Student: This site poses a mixed chemical problem. It has greasy and aromatic patches that want nonpolar partners, but several arginines and a glutamate sit among them, so charge and hydrogen bonding matter too. The target is a DUF3140 domain-containing protein from Streptomyces, and the binder is a nanobody, numbered sequentially along its chain.

Target sequence: MSGIDAGELDTLWAEFRGVVNMTSHELSAWLRTAGGDPGRTHGRGVLAILRKRRIDLTAEDVRLMREVLATVRSATATGGAGAGVGERRYRLMSLGHDPLR

Starting binder sequence: QVQLQESGGGLVQPGGSLRLSCAASGSIISILTVGWYRQDPGKGRELVALIFTSGTIYYAGSVKGRFTISRDNAKNTVYLEMSSLKPEDTAVYYCNAILVDSPEDVSSFWGQGTQVTVSS

Here is the predicted structure of the unmutated complex.
């Protein structure tokens, strides 16, 4: 609420929707697999946000969307050759982002 | 209740091929997210391949390019076609089906498993 104006929220919402490229149905199923992490709050929080309209977003939703964007962008910027690539993909998919799509 | 029956396992030489089948009953396969897992003795089950209801597919890095998952809705069956098999692929293979009624109501069902042994 405080700390974000309407223009910033519109941008954040659009960017978040752009990086979350799995449907809520897919993310729900993924979090039940061995590759998913159903115990982490980020994936469940993303599912909750995906059901909302922009007008219904809370301050906690804004903080989570920012964290998700930062995580995805950081993982993309560092790239990923070698042993950690599969683990990175699992973490990103548990946030609703499949880097191979 | 969803029931899954795996078949198609067996003994094969390195470099060989097998086709596993996962026949579903009690639900339509097209509304299930279906995965193949494998389990080495003394270890947890490793996700090998997954097909979402949309048809989007995931493969573990260790099998990408060698294994193919597919779905035949008419036969209510998901397949795992395995080629270029290695001794490391030796495991019990399990079919798993996930039914998402809502993001908060997700059910998981397992088959009994089928043994794949890759040995000369």
């Amino acid at each position: 609420m405080s700390g974000i104006d309407a223009g910033e929220l519109d941008t954040l919402w659009a960017e978040f929707r752009g990086v979350v490229n799995m449907t809520s149905h897919e993310l729900s199923a993924w979090l039940r697999t061995a590759g998913g992490d159903p115990g982490r709050t980020h994936g469940r929080g993303v599912l909750a946000i995906l059901r909302k309209r922009r007008i219904d977003l809370t301050a906690e939703d804004v903080r989570l969307m920012r964290e998700v964007l930062a995580t995805v962008r950081s993982a993309t910027a560092t790239g990923g050759a070698g042993a950690g690539v599969g683990e990175r993909r699992y973490r990103l998919m548990s946030l609703g982002h499949d880097p191979l799509r | 209740q969803v029931q899954l029956q795996e078949s198609g396992g067996g003994l094969v030489q390195p470099g060989g091929s097998l086709r596993l089948s996962c026949a579903a009953s009690g639900s339509i396969i097209s509304i299930l997210t279906v995965g193949w897992y494998r389990q080495d003795p003394g270890k947890g089950r490793e996700l090998v391949a997954l097909i979402f209801t949309s048809g989007t597919i995931y493969y573990a890095g260790s099998v990408k390019g060698r294994f193919t998952i597919s779905r035949d809705n008419a036969k209510n069956t998901v397949y795992l076609e395995m080629s270029s098999l290695k001794p490391e692929d030796t495991a019990v293979y399990y079919c798993n089906a996930i039914l998402v009624d809502s993001p908060e109501d997700v059910s998981s069902f397992w088959g009994q498993g089928t043994q794949v042994t890759v040995s000369s």

How does the starting binder sit on it?

Tutor: Mostly through its second and third CDR loops. In CDR2, the binder's Phe52 and Ser54 meet the target's Glu26, Leu50 covers Trp30 and Thr33, and Tyr58 lies on Arg89 and Tyr90. In CDR3, Ile98 and Val100 cover the stretch around Ala29, Val106 and Ser108 lie on Arg32, and Glu104 forms a salt bridge with Arg51. Thr33 in CDR1 adds a contact with Ala29. All of this is computed: structures come from a prediction model, and its interface score, not a lab measurement, decides how each change is judged.

Student: The first step makes four changes together: Y58D in CDR2, and I98M, V106E and S108D in CDR3. What happens?

Tutor: The result is a far poorer predicted binder, so the starting design remains the running best. Before the step, Tyr58 packs against Arg89 and Tyr90 and hydrogen-bonds to Tyr90, while the three CDR3 residues cover Arg32, with Ile98 also reaching Ala29 and Thr33. Afterwards the model cannot place the binder reliably, so there are no new contacts to interpret, and the blame cannot be divided among the four.

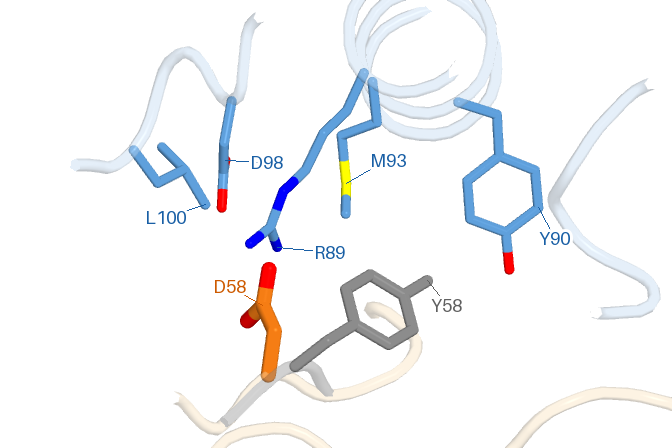
Y58D, with the old side chain in gray, the new one in orange and target residues including Arg89, Tyr90 and Met93 in blue; the variant is laid onto the earlier design's pose. Throughout, dashed lines are the polar contacts of just the one model drawn; the text counts only contacts that most of the models share.

Student: Now Y58F alone, which removes only the hydroxyl group. Does that matter?

Tutor: It gives a better predicted binder, and Phe58 is carried forward. The hydrogen bond to Tyr90 is gone, but the ring now packs on Trp30 and Met93 as well as Arg89 and Tyr90. A likely reason is that a fully nonpolar ring suits this largely greasy pocket.

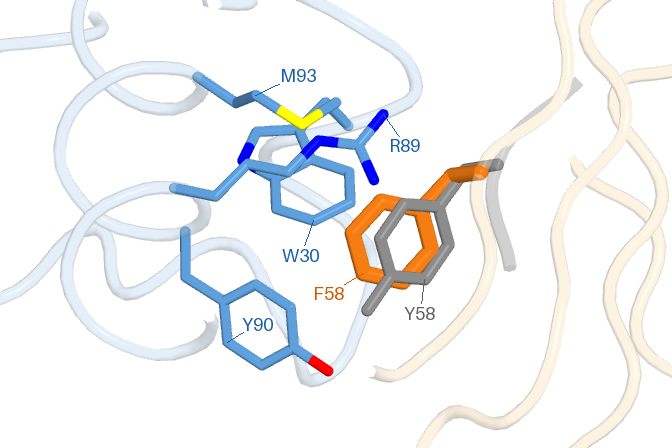
Y58F beside the target's Trp30, Arg89, Tyr90 and Met93.

Student: The next step keeps position 58 nonpolar but gives up the ring: F58L.

Tutor: The two are about equal as predicted binders, so Phe58 stays. Leu58 still packs on Trp30, Arg89 and Met93, losing only Tyr90. Presumably greasy character counts for more here than aromaticity.

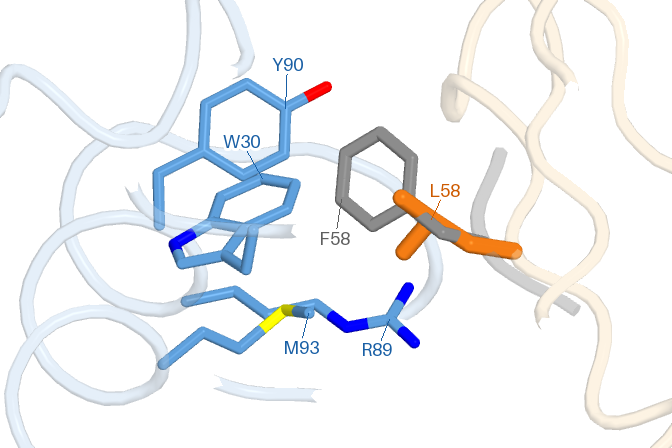
F58L beside the target's Trp30, Arg89, Tyr90 and Met93.

Student: Two residues earlier in CDR2 is Thr56, which touches the target's Arg101. What about T56K?

Tutor: That is a better predicted binder, and Lys56 joins the running best. The listed contacts don't explain it: both side chains pack on Arg101, and two positive charges side by side would not be expected to help.

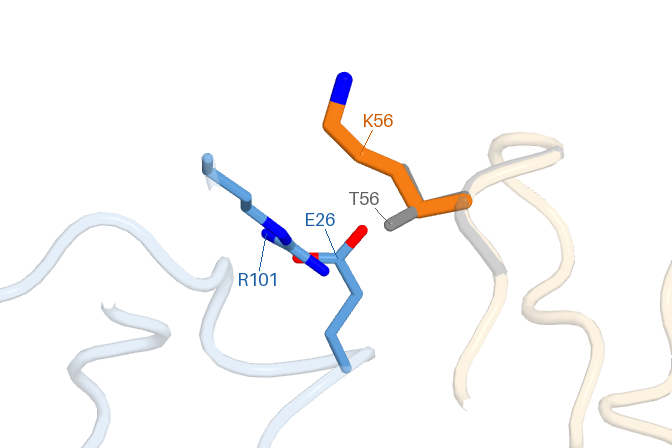
T56K near the target's Glu26 and Arg101.

Student: Then E104D in CDR3, which keeps the negative charge on a shorter side chain?

Tutor: No real difference in predicted binding, so Glu104 stays. Asp104 still makes the salt bridge with Arg51, which probably accounts for the level result, although Tyr37 in the framework no longer packs on Ala34.

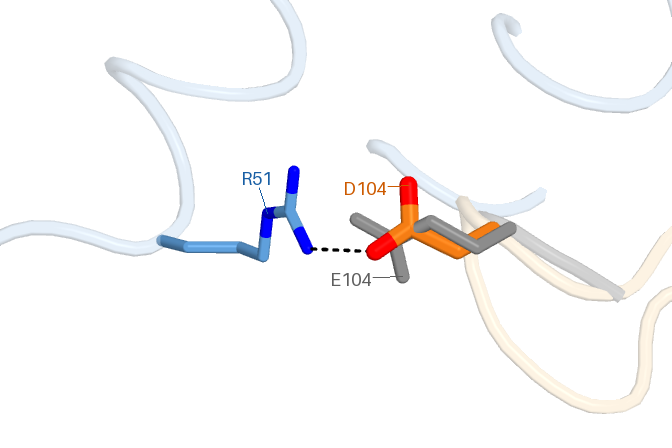
E104D facing the target's Arg51.

Student: I57T swaps a greasy CDR2 side chain for a smaller, more polar one. How does it do?

Tutor: It too comes out level, and Ile57 is kept. Either residue only grazes Arg89, so there is probably little contact here to gain or lose.

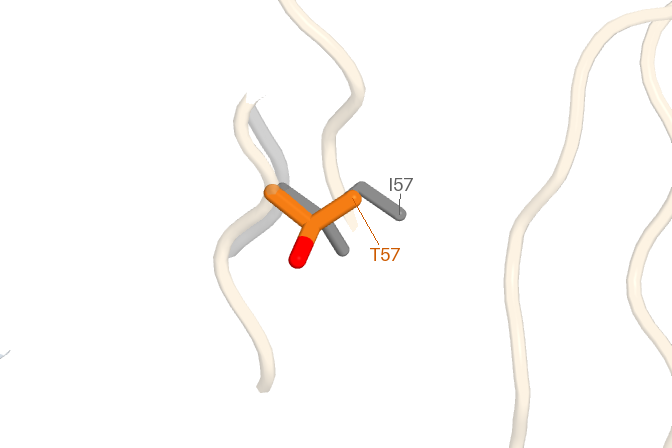
I57T in CDR2, with no target residue close enough to be drawn.

Student: Next, K56R, E104D, V106D and S107Y go in together.

Tutor: This is a far poorer predicted binder, and none of the four is kept. Arg56 gains plenty: salt bridges with Glu26 and Asp98 and a hydrogen bond to the backbone of Asn21, though it also sits close to the like-charged Arg101. Asp106 forms a salt bridge with Arg32 in place of Val106's backbone hydrogen bond, and residue 107 hardly meets Arg32 before or after. But Asp104 loses Arg51, and Ser108 loses Arg32. The missing Arg51 salt bridge may contribute, since E104D alone kept it and came out level, but the step cannot separate the causes.

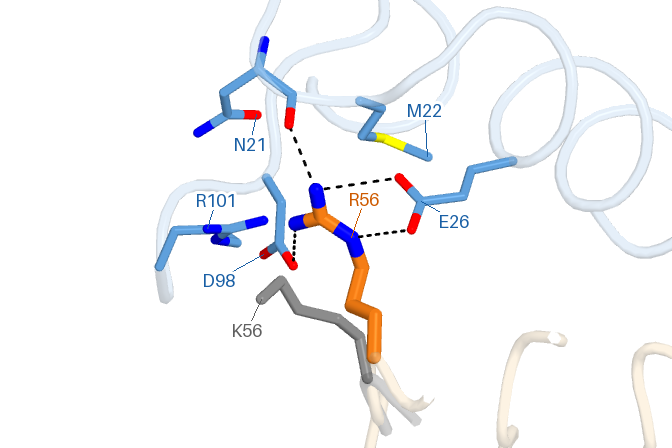
K56R, with target residues including Glu26, Asp98 and Arg101.

Student: Another group: I57F, F58L and Y59L, side by side in CDR2, plus E104D.

Tutor: Together they make a better predicted binder, and all four are carried forward. Leu58 packs on Trp30, Tyr90 and Met93, and Asp104 holds the Arg51 salt bridge. Residues 57 and 59 only brush Arg89, as before. F58L and E104D were each neutral alone, so the gain may come from I57F, Y59L or the combination; the contacts don't show which.

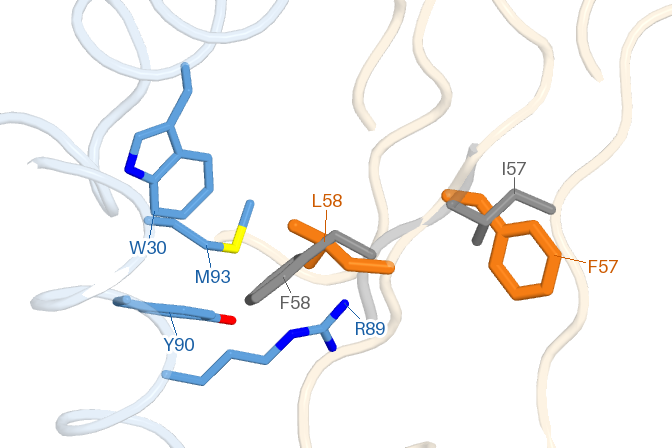
F58L and I57F, with the target's Trp30, Arg89, Tyr90 and Met93.

Student: From there, L58F puts the ring back, alongside V100I, V106A and S108D in CDR3.

Tutor: The group is a poorer predicted binder, so the running best is unchanged. Its contacts look healthy, which leaves the drop unexplained: Phe58 regains Arg89, Ile100 keeps His25, Ser28 and Ala29, Ala106 still packs on Arg32, and Asp108 adds a salt bridge with Arg32.

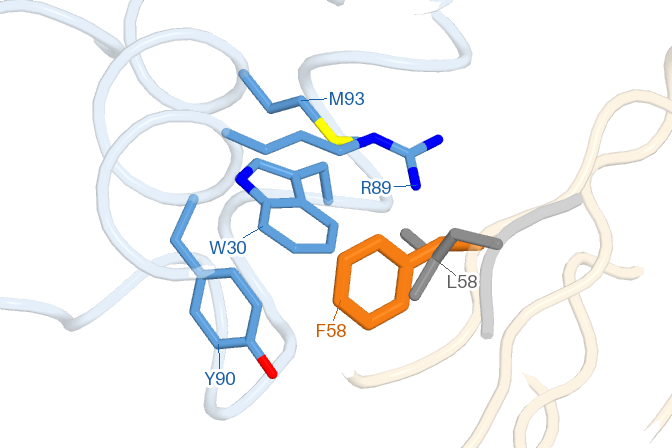
L58F beside the target's Trp30, Arg89, Tyr90 and Met93.

Student: What about K56W, I98D, D104K and V106D as a set?

Tutor: Predicted binding is far poorer, and the set is dropped. The running best has Lys56 on Arg101, Ile98 on Ala29 and Arg32, Asp104 paired with Arg51, and Val106 on Arg32. The variant has no dependable pose. D104K is a plausible contributor, as it would set a positive charge against Arg51, but nothing isolates it.

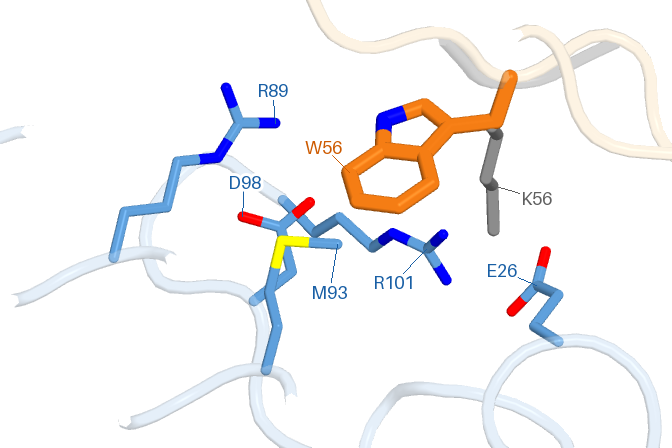
K56W laid onto the earlier design's pose, with target residues including Glu26, Arg89 and Arg101.

Student: The following set is F52L and L58P in CDR2, with V100L and S107K in CDR3.

Tutor: Again a far poorer predicted binder, and again not kept. Phe52 had covered Glu26, Trp30 and Met93, Leu58 had covered Trp30, Tyr90 and Met93, and Val100 had covered His25, Ser28 and Ala29; Ser107 had no steady contact. With no trustworthy pose for the variant, the cause stays open.

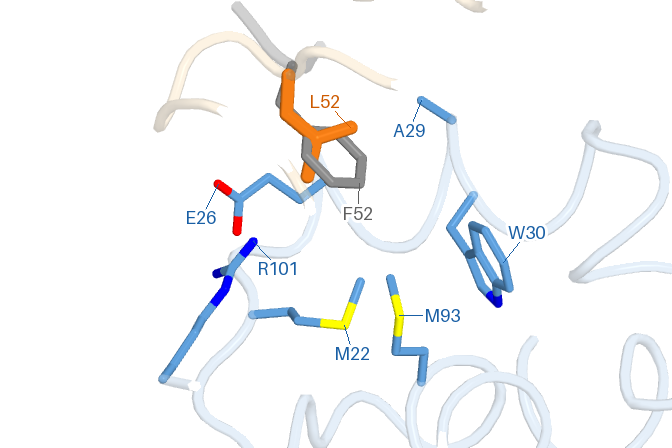
F52L laid onto the earlier design's pose, with target residues including Glu26, Trp30 and Met93.

Student: L58Y tests position 58 by itself, with the original tyrosine back.

Tutor: A poorer predicted binder, so Leu58 stays. Tyr58 packs only on Trp30, losing Tyr90 and Met93, and Thr53 loses His25. The backbone of Phe57 gains a hydrogen bond to Arg89, evidently not enough to compensate. As with Y58F, the hydroxyl seems a poor match for this greasy pocket.

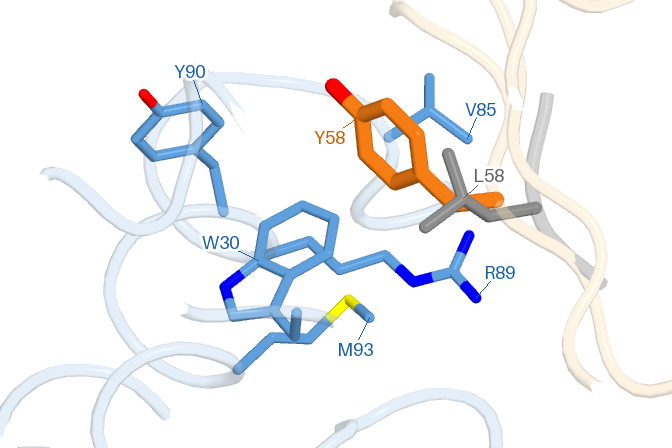
L58Y, with target residues including Trp30, Arg89, Tyr90 and Met93.

Student: And F57Y, adding a hydroxyl next door?

Tutor: That leaves predicted binding about where it was, and Phe57 remains. Both rings just skim Arg89, so the extra polar group probably meets little of the target.

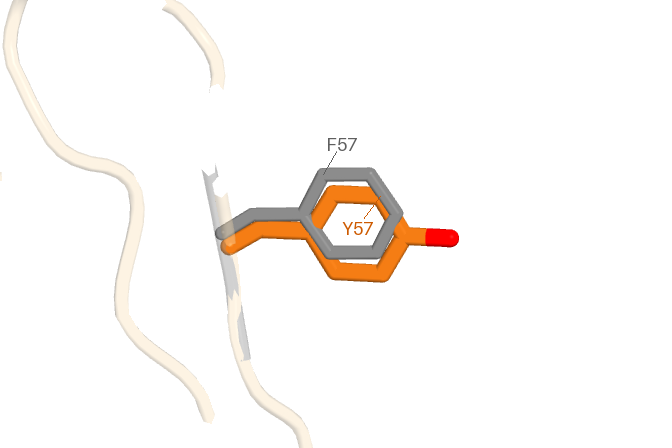
F57Y in CDR2, with no target residue close enough to be drawn.

Student: T33S, in CDR1, removes a single methyl group.

Tutor: Small as it is, it gives a far poorer predicted binder, and Thr33 is retained. Thr33 packs on Ala29, whereas Ser33 scarcely reaches it, probably because the methyl is missing. Leu32 picks up His25 and Ala29, but Phe52 loses Trp30, Thr53 loses His25 and Val100 loses Ser28.

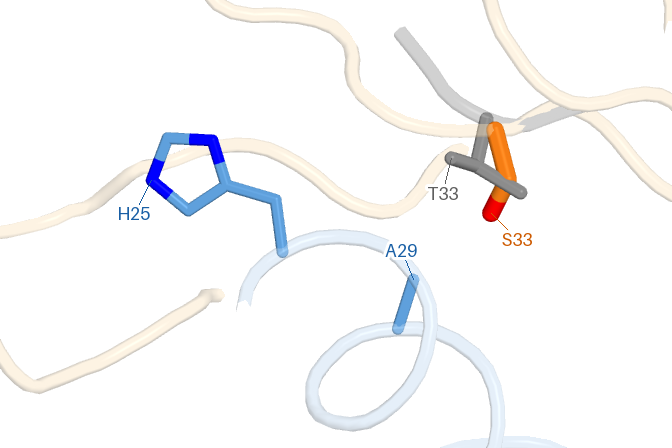
T33S beside the target's His25 and Ala29.

Student: Now F52H, L58S, P103D and V106D together.

Tutor: Far poorer as a predicted binder, so none is adopted. Phe52, Leu58 and Val106 supply nonpolar packing on Glu26, Trp30, Tyr90, Met93 and Arg32, while Pro103 makes only light contact. All four replacements are more polar, which may be the trouble, but the pose is too uncertain to say which matters.

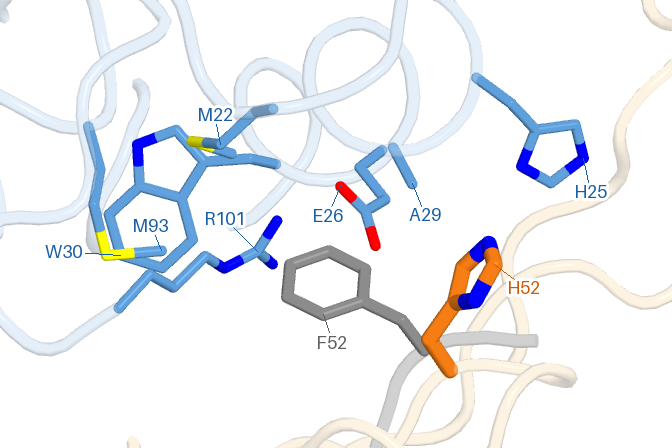
F52H laid onto the earlier design's pose, with target residues including Glu26, Trp30 and Met93.

Student: L58R, L59V, V100Q and S108M?

Tutor: Also a far poorer predicted binder, and the running best stands. Leu58 and Val100 give up their greasy side chains, Ser108 had packed on Arg32, and Leu59 had barely met Arg89. Arg58 would bring a positive charge near Arg89, a possible problem, but the model settles on no clear pose and the changes came together.

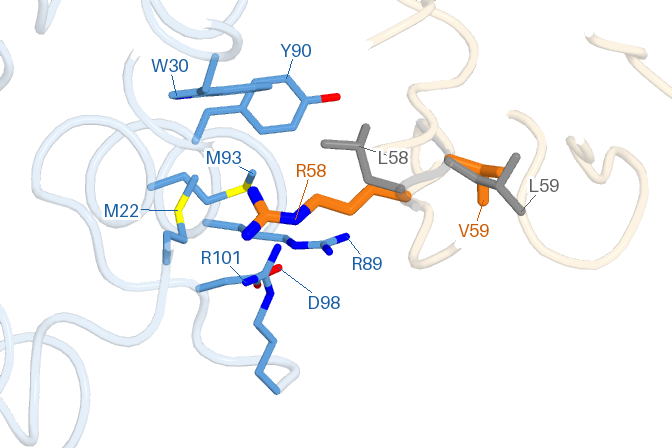
L58R and L59V laid onto the earlier design's pose, with target residues including Trp30, Arg89 and Tyr90.

Student: Last, S54V, at the CDR2 residue that hydrogen-bonds to Glu26.

Tutor: It is a far poorer predicted binder, so Ser54 stays. Val54 has no steady contact with the target, and the whole binder shifts its pose. Valine's side chain cannot hydrogen-bond, so losing the Glu26 partner is the likely reason.

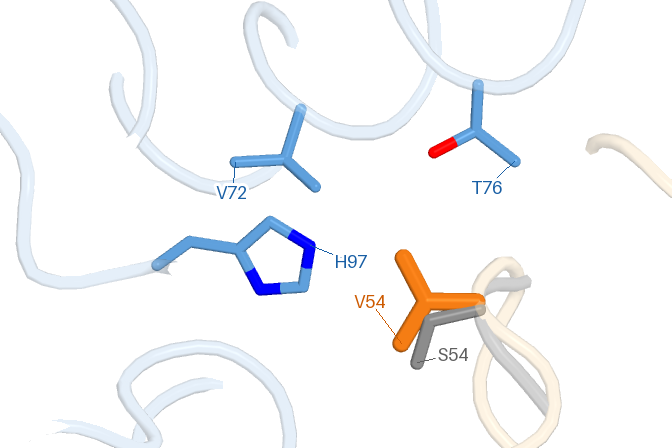
S54V, with the old binder laid onto the new pose and the target's Val72, Thr76 and His97 drawn.

Student: So which design is the overall best?

Tutor: The one carrying T56K, I57F, Y58L, Y59L and E104D, which is a far better predicted binder than the start.

Final binder sequence: QVQLQESGGGLVQPGGSLRLSCAASGSIISILTVGWYRQDPGKGRELVALIFTSGKFLLAGSVKGRFTISRDNAKNTVYLEMSSLKPEDTAVYYCNAILVDSPDDVSSFWGQGTQVTVSS

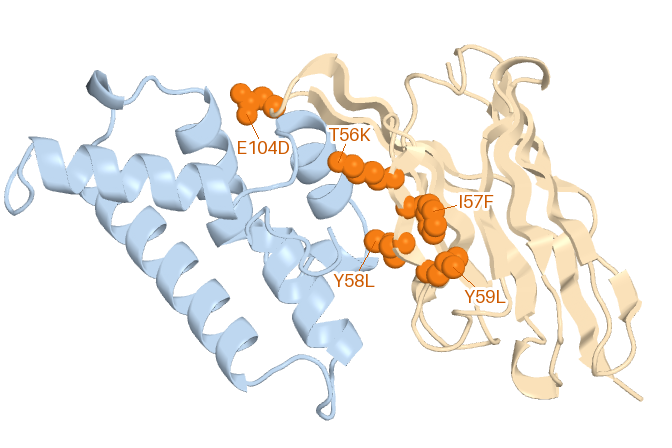
The whole final complex, with the target in pale blue, the binder in pale orange and the side chains that differ from the start as orange spheres.

Student: What does this target want from a binder?

Tutor: The predictions favor a nonpolar side chain at 58, facing Trp30, Tyr90 and Met93. Phenylalanine and leucine both serve, while tyrosine is poorer. They also favor keeping Thr33 against Ala29 and Ser54 on Glu26, since changing either alone costs a great deal. Position 104 wants an acid for Arg51, and glutamate or aspartate will do. Lysine at 56 beats threonine, for reasons the contacts don't reveal, and position 57 is tolerant.

Other advice is less certain, because those changes came only in groups. Keeping Phe52, Ile98, Val100 and Val106 nonpolar looks prudent: every group that altered them fared worse, including three that put aspartate at 106. The same caution applies to a positive charge at 58 or 104, near the target's arginines. And new contacts are no guarantee: Arg56 gained salt bridges within a group that was still predicted to bind far less well.